A binder at this site had to cover greasy side chains while also satisfying exposed backbone groups and the polar residues around them. The target was a response regulator receiver domain-containing protein from Ohtaekwangia, possibly a single domain of it, and the binder was a nanobody. All structures and binding effects were computed, not measured.

Target sequence: MSLRVLIVDDDGVIVLLHKRIIMNSGLCSDPMVFSNGKTALEYLHAHVQEASRYLILLDINMPVMNGWEFLDSIKSTSLAMQVKVIVISSSINSSDREKAGQYTEVINYIEKPLKQDQLTGFSIS

Starting nanobody: EVQLVESGGGLVQTGDSLRLSCAASGSISSGYPAAWFRQAPGKQRELVARVFSSGGLFYADFAKVRFTISRDTAKQTVYLQMSSLRPEDTAVYYCAVMALFDTYWGQGTQVTVSS

Computed backbone of the complex, before any changes:
């Protein structure tokens, strides 16, 4: 039943905004931050044995491991059952929206920055 | 809590059109991400179409040409317009709302397409 929130984005301004929004929503008091997909993936694998659920705010365009590579890595593993992803993009590119739709772990596709009201309707206690 | 009620199913003939509706009630934000799935007898439930909060759309390959998903945020309703229906479209159609902790499902509406 524990929820952990991961902010996976290399933009420091976006990270600060999203941390504030997540904390204000009451979803998580201490969201974790990763600047690329590789370090986020390593964290998830290291903690796969825990009974945790993860909400991941995932930027696509990142160095080292981009968001698509991250999603592909999750899709083929047991982590897929523990993870829900919101894809956060600075682009309104329709092909990226279509690609995101193919991943069942992706629950939403949102142009950054995330807004408070995009979370509050789905926080069910 | 979110409750979903599908309607618009029925018995139709090959080539007909139907519009399915999914009305949402409860505490739900405008522009909620939603989807339609279907399940034919003896088969696994499969994705038909999705709408994201941004308004972006996704369709399964079998649905791209013949089906249209849309949303009326004022009515908190998601639609699936189906045209050129075929016997293989016969299934129970479910709407879903993808929330942070759970996925909420409607009860389903039967669509039967006769030859």
């Amino acid at each position: 039943m524990s929820l952990r929130v991961l902010i996976v984005d290399d933009d420091g301004v976006i990270v600060l905004l999203h941390k504030r929004i997540i904390m204000n929503s009451g979803l998580c008091s201490d969201p974790m931050v990763f600047s690329n997909g590789k370090t986020a993936l390593e964290y998830l694998h290291a903690h796969v044995q825990e009974a945790s659920r993860y909400l991941i705010l995932l930027d696509i365009n990142m160095p080292v491991m981009n968001g698509w590579e991250f999603l592909d890595s999750i899709k083929s593993t047991s982590l897929a059952m523990q993870v829900k992803v919101i894809v956060i993009s600075s682009s309104i590119n329709s092909s990226d929206r279509e690609k995101a739709g193919q991943y069942t772990e992706v629950i939403n596709y949102i142009e950054k920055p995330l807004k408070q009201d995009q979370l509050t309707g789905f926080s069910i206690s | 809590e979110v409750q979903l009620v599908e309607s618009g199913g029925g018995l139709v003939q090959t080539g007909d059109s139907l519009r399915l509706s999914c009305a949402a009630s409860g505490s739900i934000s405008s522009g909620y991400p939603a989807a339609w799935f279907r399940q034919a007898p003896g088969k696994q439930r499969e994705l038909v179409a999705r709408v994201f909060s941004s308004g972006g759309l996704f369709y399964a390959d079998f649905a791209k040409v013949r089906f249209t998903i849309s949303r009326d945020t004022a009515k908190q309703t998601v639609y699936l317009q189906m045209s050129s229906l075929r016997p293989e479209d016969t299934a129970v159609y479910y709407c879903a709302v993808m929330a942070l902790f759970d996925t909420y499902w409607g009860q389903g509406t039967q669509v039967t397409v006769s030859s």

Numbering is sequential along each chain rather than by an antibody scheme, and all substitutions were in the binder. At the start, CDR1 lay against target F122 and N108, CDR2 covered the stretch from target E98 to Y109, and CDR3 reached target L3, L27, L55 and L119.

## Candidate 1

With F52W/A99P, predicted affinity decreased. Binder F52 in CDR2 had rested on target G101, N108 and Y109, and A99 in CDR3 on target F122, but the candidate could not be placed reliably. Tryptophan may have crowded the site, or proline may have strained the loop.

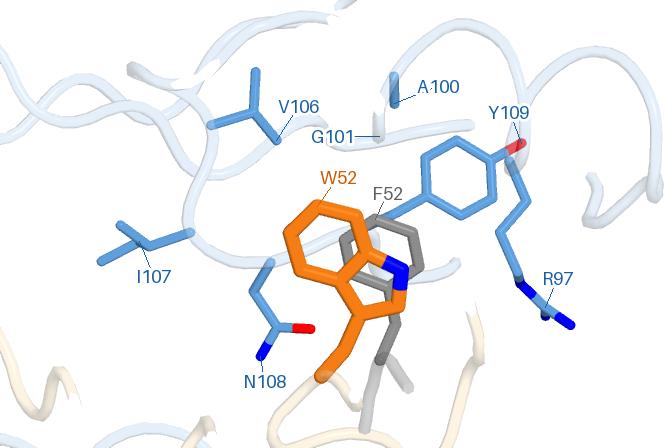
F52W beside target G101, N108 and Y109, with the old side chain gray, the new one orange and target residues blue. Here and below, any dashes link polar atoms that lie close in one sampled model; the text goes by what most predictions agree on, which may be fewer bonds.

## Candidate 2

Under P33H/L100I, the modelled interface was neither stronger nor weaker, so neither was kept. In CDR1, H33 traded proline's contact with target N108 for packing and a backbone hydrogen bond at target I107. In CDR3, I100 still met target L27 and L55 but exchanged L119 for F122. The pose shifted, and gains and losses apparently cancelled.

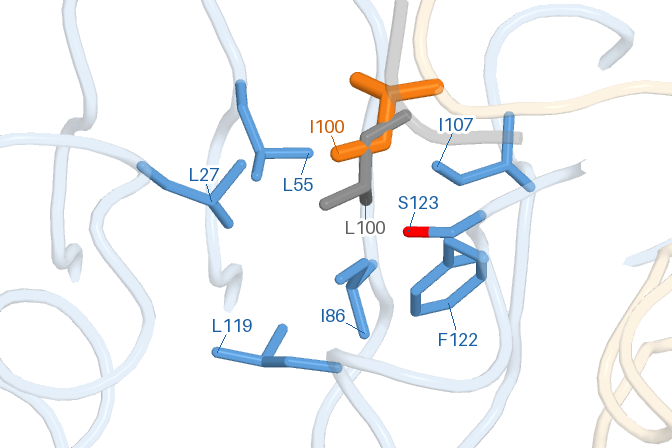
L100I among target L27, L55, L119 and F122.

## Candidate 3

S53R/A99S/L100Y was predicted to make binding weaker. Binder S53 in CDR2 had hydrogen-bonded to target N108, while A99 and L100 had met the hydrophobic patch around target F122 and L55. No dependable pose remained. Added bulk or polarity could have been responsible.

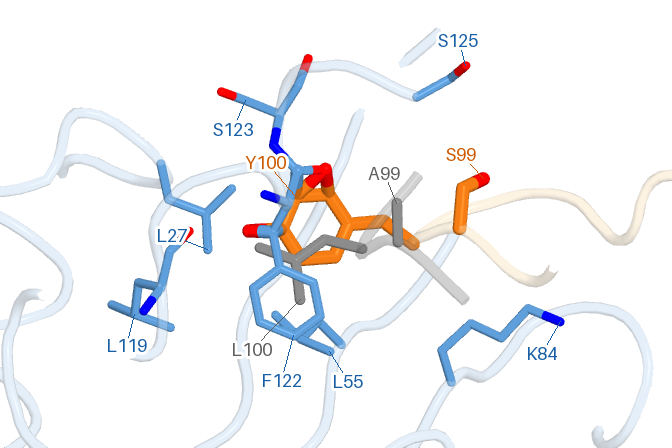
L100Y and A99S near target L27, L55 and F122.

## Candidate 4

With Y32N/F58N, expected affinity fell. Binder Y32 in CDR1 had lain against target F122, and F58 in CDR2 across target E98, G101 and Q102. Replacing both rings with small amides left the binding position uncertain, perhaps because too much contact surface went at once.

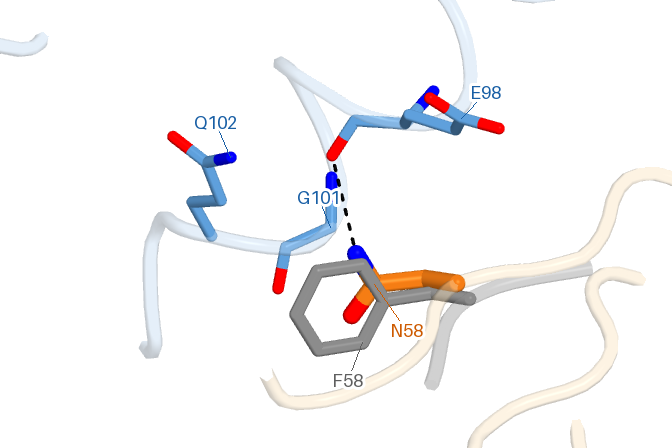
F58N beside target E98, G101 and Q102.

## Candidate 5

Under Y32S/G56V, the computed interface became stronger, and this became the running best. S32 gave up the contact with target F122, showing that the ring was dispensable here. In CDR2, V56 settled against target R97, which glycine had only grazed. Arginine's hydrocarbon stem can accept a small nonpolar partner, a plausible source of the gain, though neither substitution was tried alone.

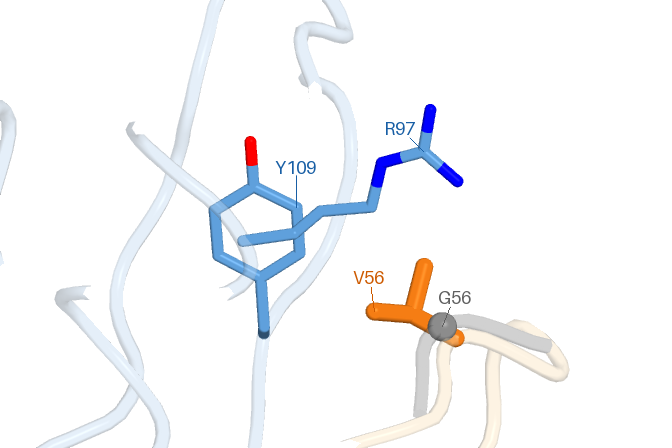
G56V near target R97 and Y109.

## Candidate 6

F52M/L57T was predicted to make binding much weaker. Binder F52 had covered target G101, I107, N108 and Y109, whereas L57, also in CDR2, had no consistent partner. The candidate yielded no trustworthy pose. Losing the flat ring may have hurt in this setting, but the substitutions could not be separated.

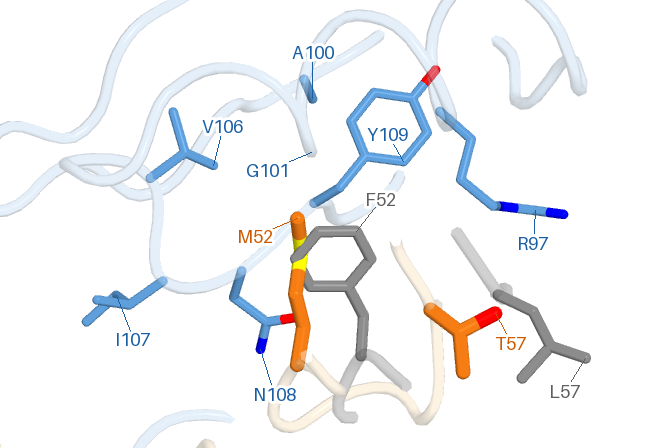
F52M and L57T near target G101 and V106 through Y109.

## Candidate 7

With P33V/F52M/F58H, predicted affinity increased, giving a new running best. V33 retained contact with target I107 but not N108. M52 lay along target V106, I107 and N108, leaving G101 and Y109, and H58 kept target G101 and Q102 while releasing E98. The pose shifted, and binder S54 gained hydrogen bonds to target N108. Since F52M had also appeared in candidate 6, its effect seemed to depend on its neighbors.

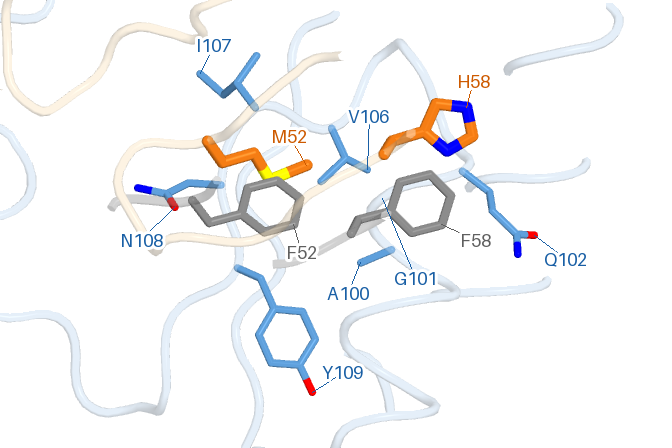
F52M and F58H beside target G101, Q102 and V106 through N108.

## Candidate 8

Under S27P/V56T/A99S/Y104F, the modelled interface became much weaker. T56 preserved valine's contact with target R97 and added a hydrogen bond to it. Binder positions 27 in CDR1 and 99 and 104 in CDR3 had no lasting target contact before or after. The contacts did not explain the loss, and an extra hydrogen bond was evidently no guarantee of a gain.

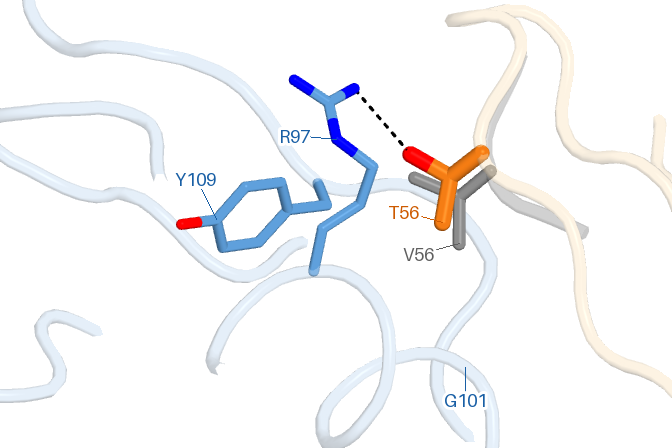
V56T near target R97, G101 and Y109.

## Candidate 9

S29G/G31L was predicted to make binding stronger, and both CDR1 substitutions were carried forward. G29 surrendered serine's hydrogen bond to the backbone of target G121. L31 reached target L27 and L119, where glycine had merely skimmed the nearby surface, and binder S30 gained hydrogen bonds to target N108 and Q118. Leucine probably filled hydrophobic space, while the new glycine may have let the loop adjust.

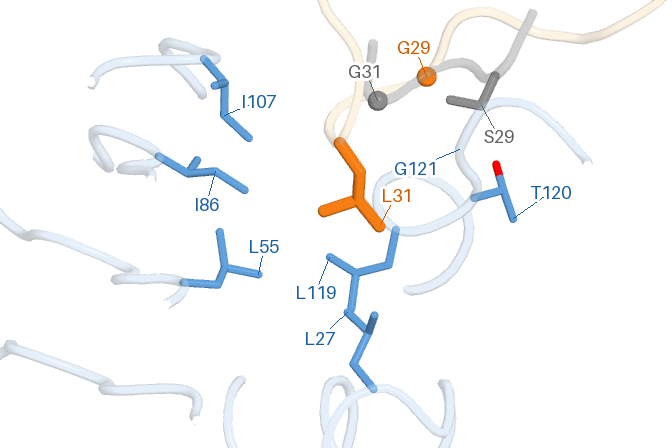
G31L and S29G near target L27, L119 and G121.

## Candidate 10

With A34M/S53V/L57T/A99I, expected affinity rose, and all four joined the running best. V53 lost serine's hydrogen bond to target N108, position 57 still only brushed target G101, and positions 34 in CDR1 and 99 stayed clear of the target. Elsewhere, binder L31 gained target I107, and S30 exchanged its bond to target N108 for a backbone pairing with T120. The benefit may have been indirect, through loop support.

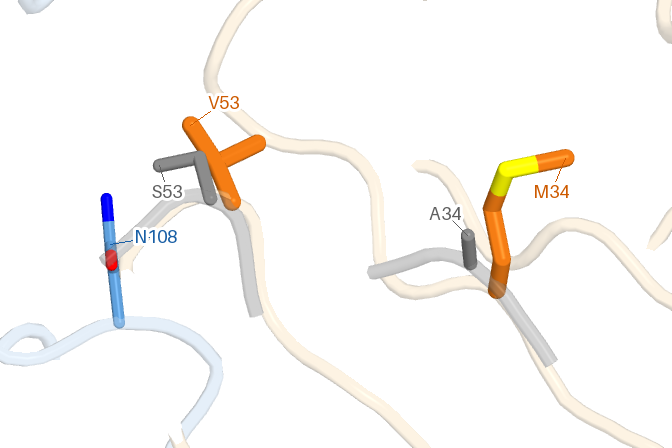
S53V and A34M, with target N108.

## Candidate 11

Under M52I/V53S, the computed interface became weaker. I52 held target I107 and N108 but lost V106, and the restored S53 did not recover its hydrogen bond. Binder S54 also lost a bond to target N108, and H58 lost contact with target G101. Isoleucine, branched close to the backbone, may have lacked methionine's reach.

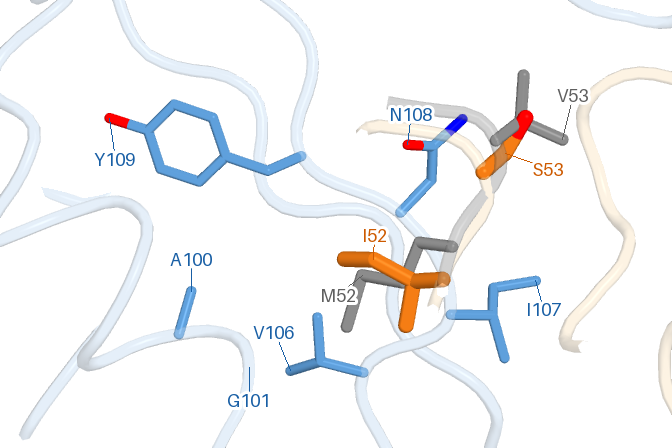
M52I and V53S beside target V106, I107 and N108.

## Candidate 12

I28V/S30P/R50K/F101V was predicted to make binding much weaker, and no convincing pose emerged. Binder I28 in CDR1 had only grazed target G121, but S30 had bonded to the backbone of target Q118 and T120, and R50 in CDR2 to that of G101, Y103 and V106. Binder F101 in CDR3 had rested on target R53, Q82, V83 and K84. Proline lacks a backbone NH, lysine offers fewer hydrogen-bonding options than arginine, and valine covers less than a ring, so several causes were plausible.

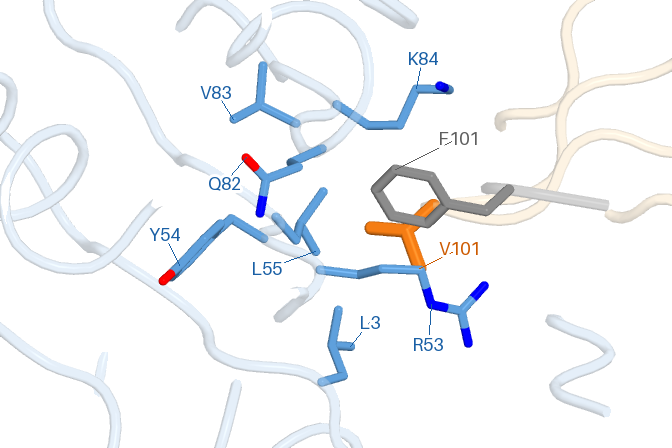
F101V near target R53, Q82, V83 and K84.

## Candidate 13

With L100N/F101N, predicted affinity dropped sharply, and the binder could not be positioned with confidence. Binder L100 had loosely bordered target L3, L55, K84, I107 and I124, next to the firmer seat of F101. Two small amides probably made poor substitutes for this nonpolar loop tip.

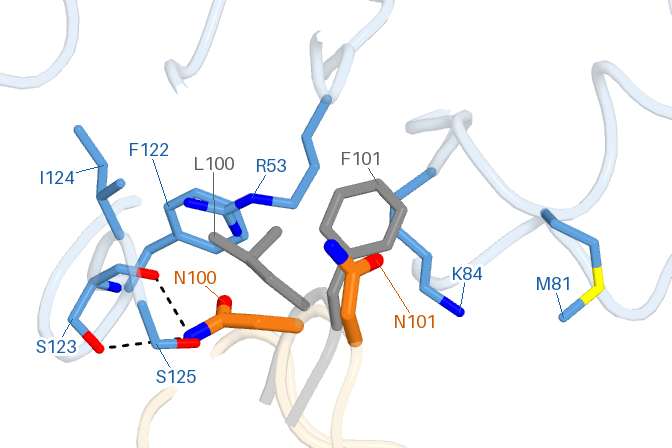
F101N and L100N near target R53, K84 and I124.

## Candidate 14

Under L100I/F101Y, the modelled interface became much weaker. I100 lay more firmly against target L3, L27, L55 and F122. Y101 left target Q82, V83 and K84 for L3 and I124, with a backbone hydrogen bond to target R53, while binder S54 lost its bonds to target N108. L100I had been tolerated in candidate 2, casting suspicion on the tyrosine, although the background differed.

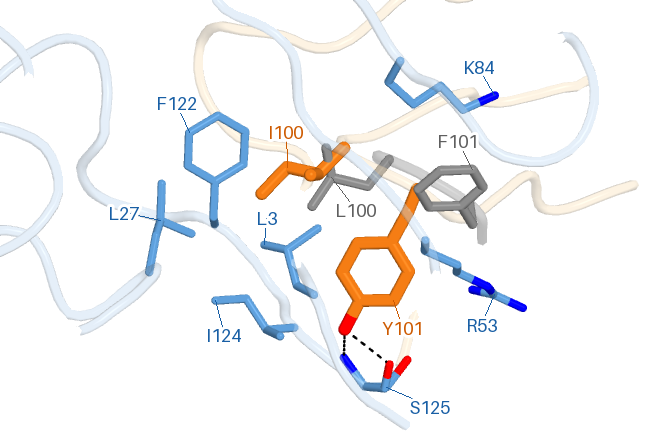
F101Y and L100I near target L3, L27, R53 and I124.

## Candidate 15

S30A/V53I was predicted to make binding little different, and the running best stood. A30 lost serine's hydrogen bonds but lay against target Q118 and L119, while I53, like valine, scarcely reached target N108. The serine hydroxyl therefore appeared replaceable, perhaps because packing compensated.

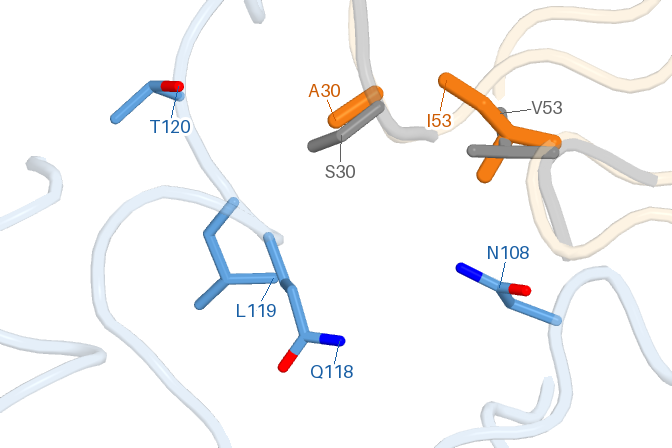
S30A and V53I near target N108, Q118, L119 and T120.

## Candidate 16

With M52F/H58F, expected affinity stayed about level, so neither reversion was kept. F52 matched methionine's contacts and added target G101, and F58 met target G101 and Q102 as histidine had. Binder R50 lost its bond to target V106. The original rings thus served about as well here, suggesting that candidate 7's gain need not have come from replacing them.

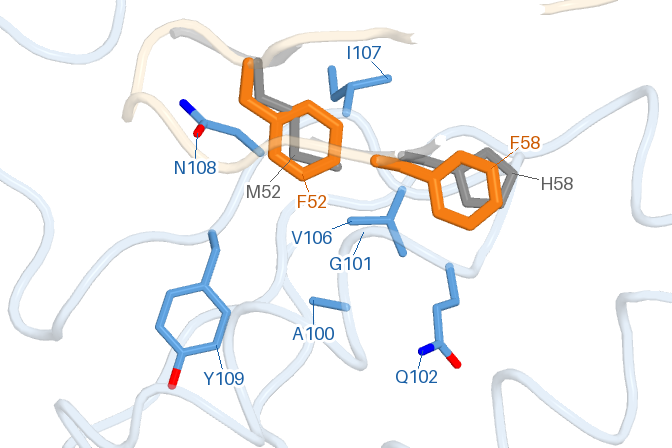
M52F and H58F beside target G101, Q102 and V106 through N108.

## The overall best

Candidate 10 was the overall best, with a confidently modelled interface and predicted binding far better than at the start. It carried S29G/G31L/Y32S/P33V/A34M/F52M/S53V/G56V/L57T/F58H/A99I.

Final nanobody: EVQLVESGGGLVQTGDSLRLSCAASGSIGSLSVMAWFRQAPGKQRELVARVMVSGVTHYADFAKVRFTISRDTAKQTVYLQMSSLRPEDTAVYYCAVMILFDTYWGQGTQVTVSS

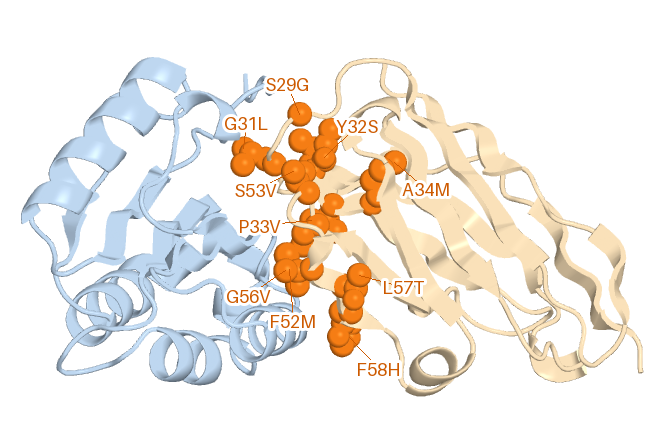
The final complex, with the target pale blue, the binder pale orange and side chains that differ from the start as orange spheres.

## What the target wanted

The predictions favored a hydrophobic CDR1, with binder L31 against target I107, L119 and F122 and V33 beside target I107. Serine or alanine suited binder position 30. In CDR2, they favored R50 bonding to the backbone of target G101, Y103 and V106, methionine or phenylalanine at 52 along target V106 to N108, and S54 bonding to target R97 and N108. Binder V56 suited target R97, and histidine or phenylalanine at 58 suited target G101 and Q102. In CDR3, they favored keeping binder L100 and seating F101 on target R53 and Q82 to K84.

The predictions disfavored combinations with small amides at binder positions 58, 100 or 101, tryptophan or isoleucine at 52, lysine at 50, or any tested replacement of F101. Because every candidate combined substitutions, these preferences remained inferences. Across the series, added contacts alone were a poor guide to predicted affinity.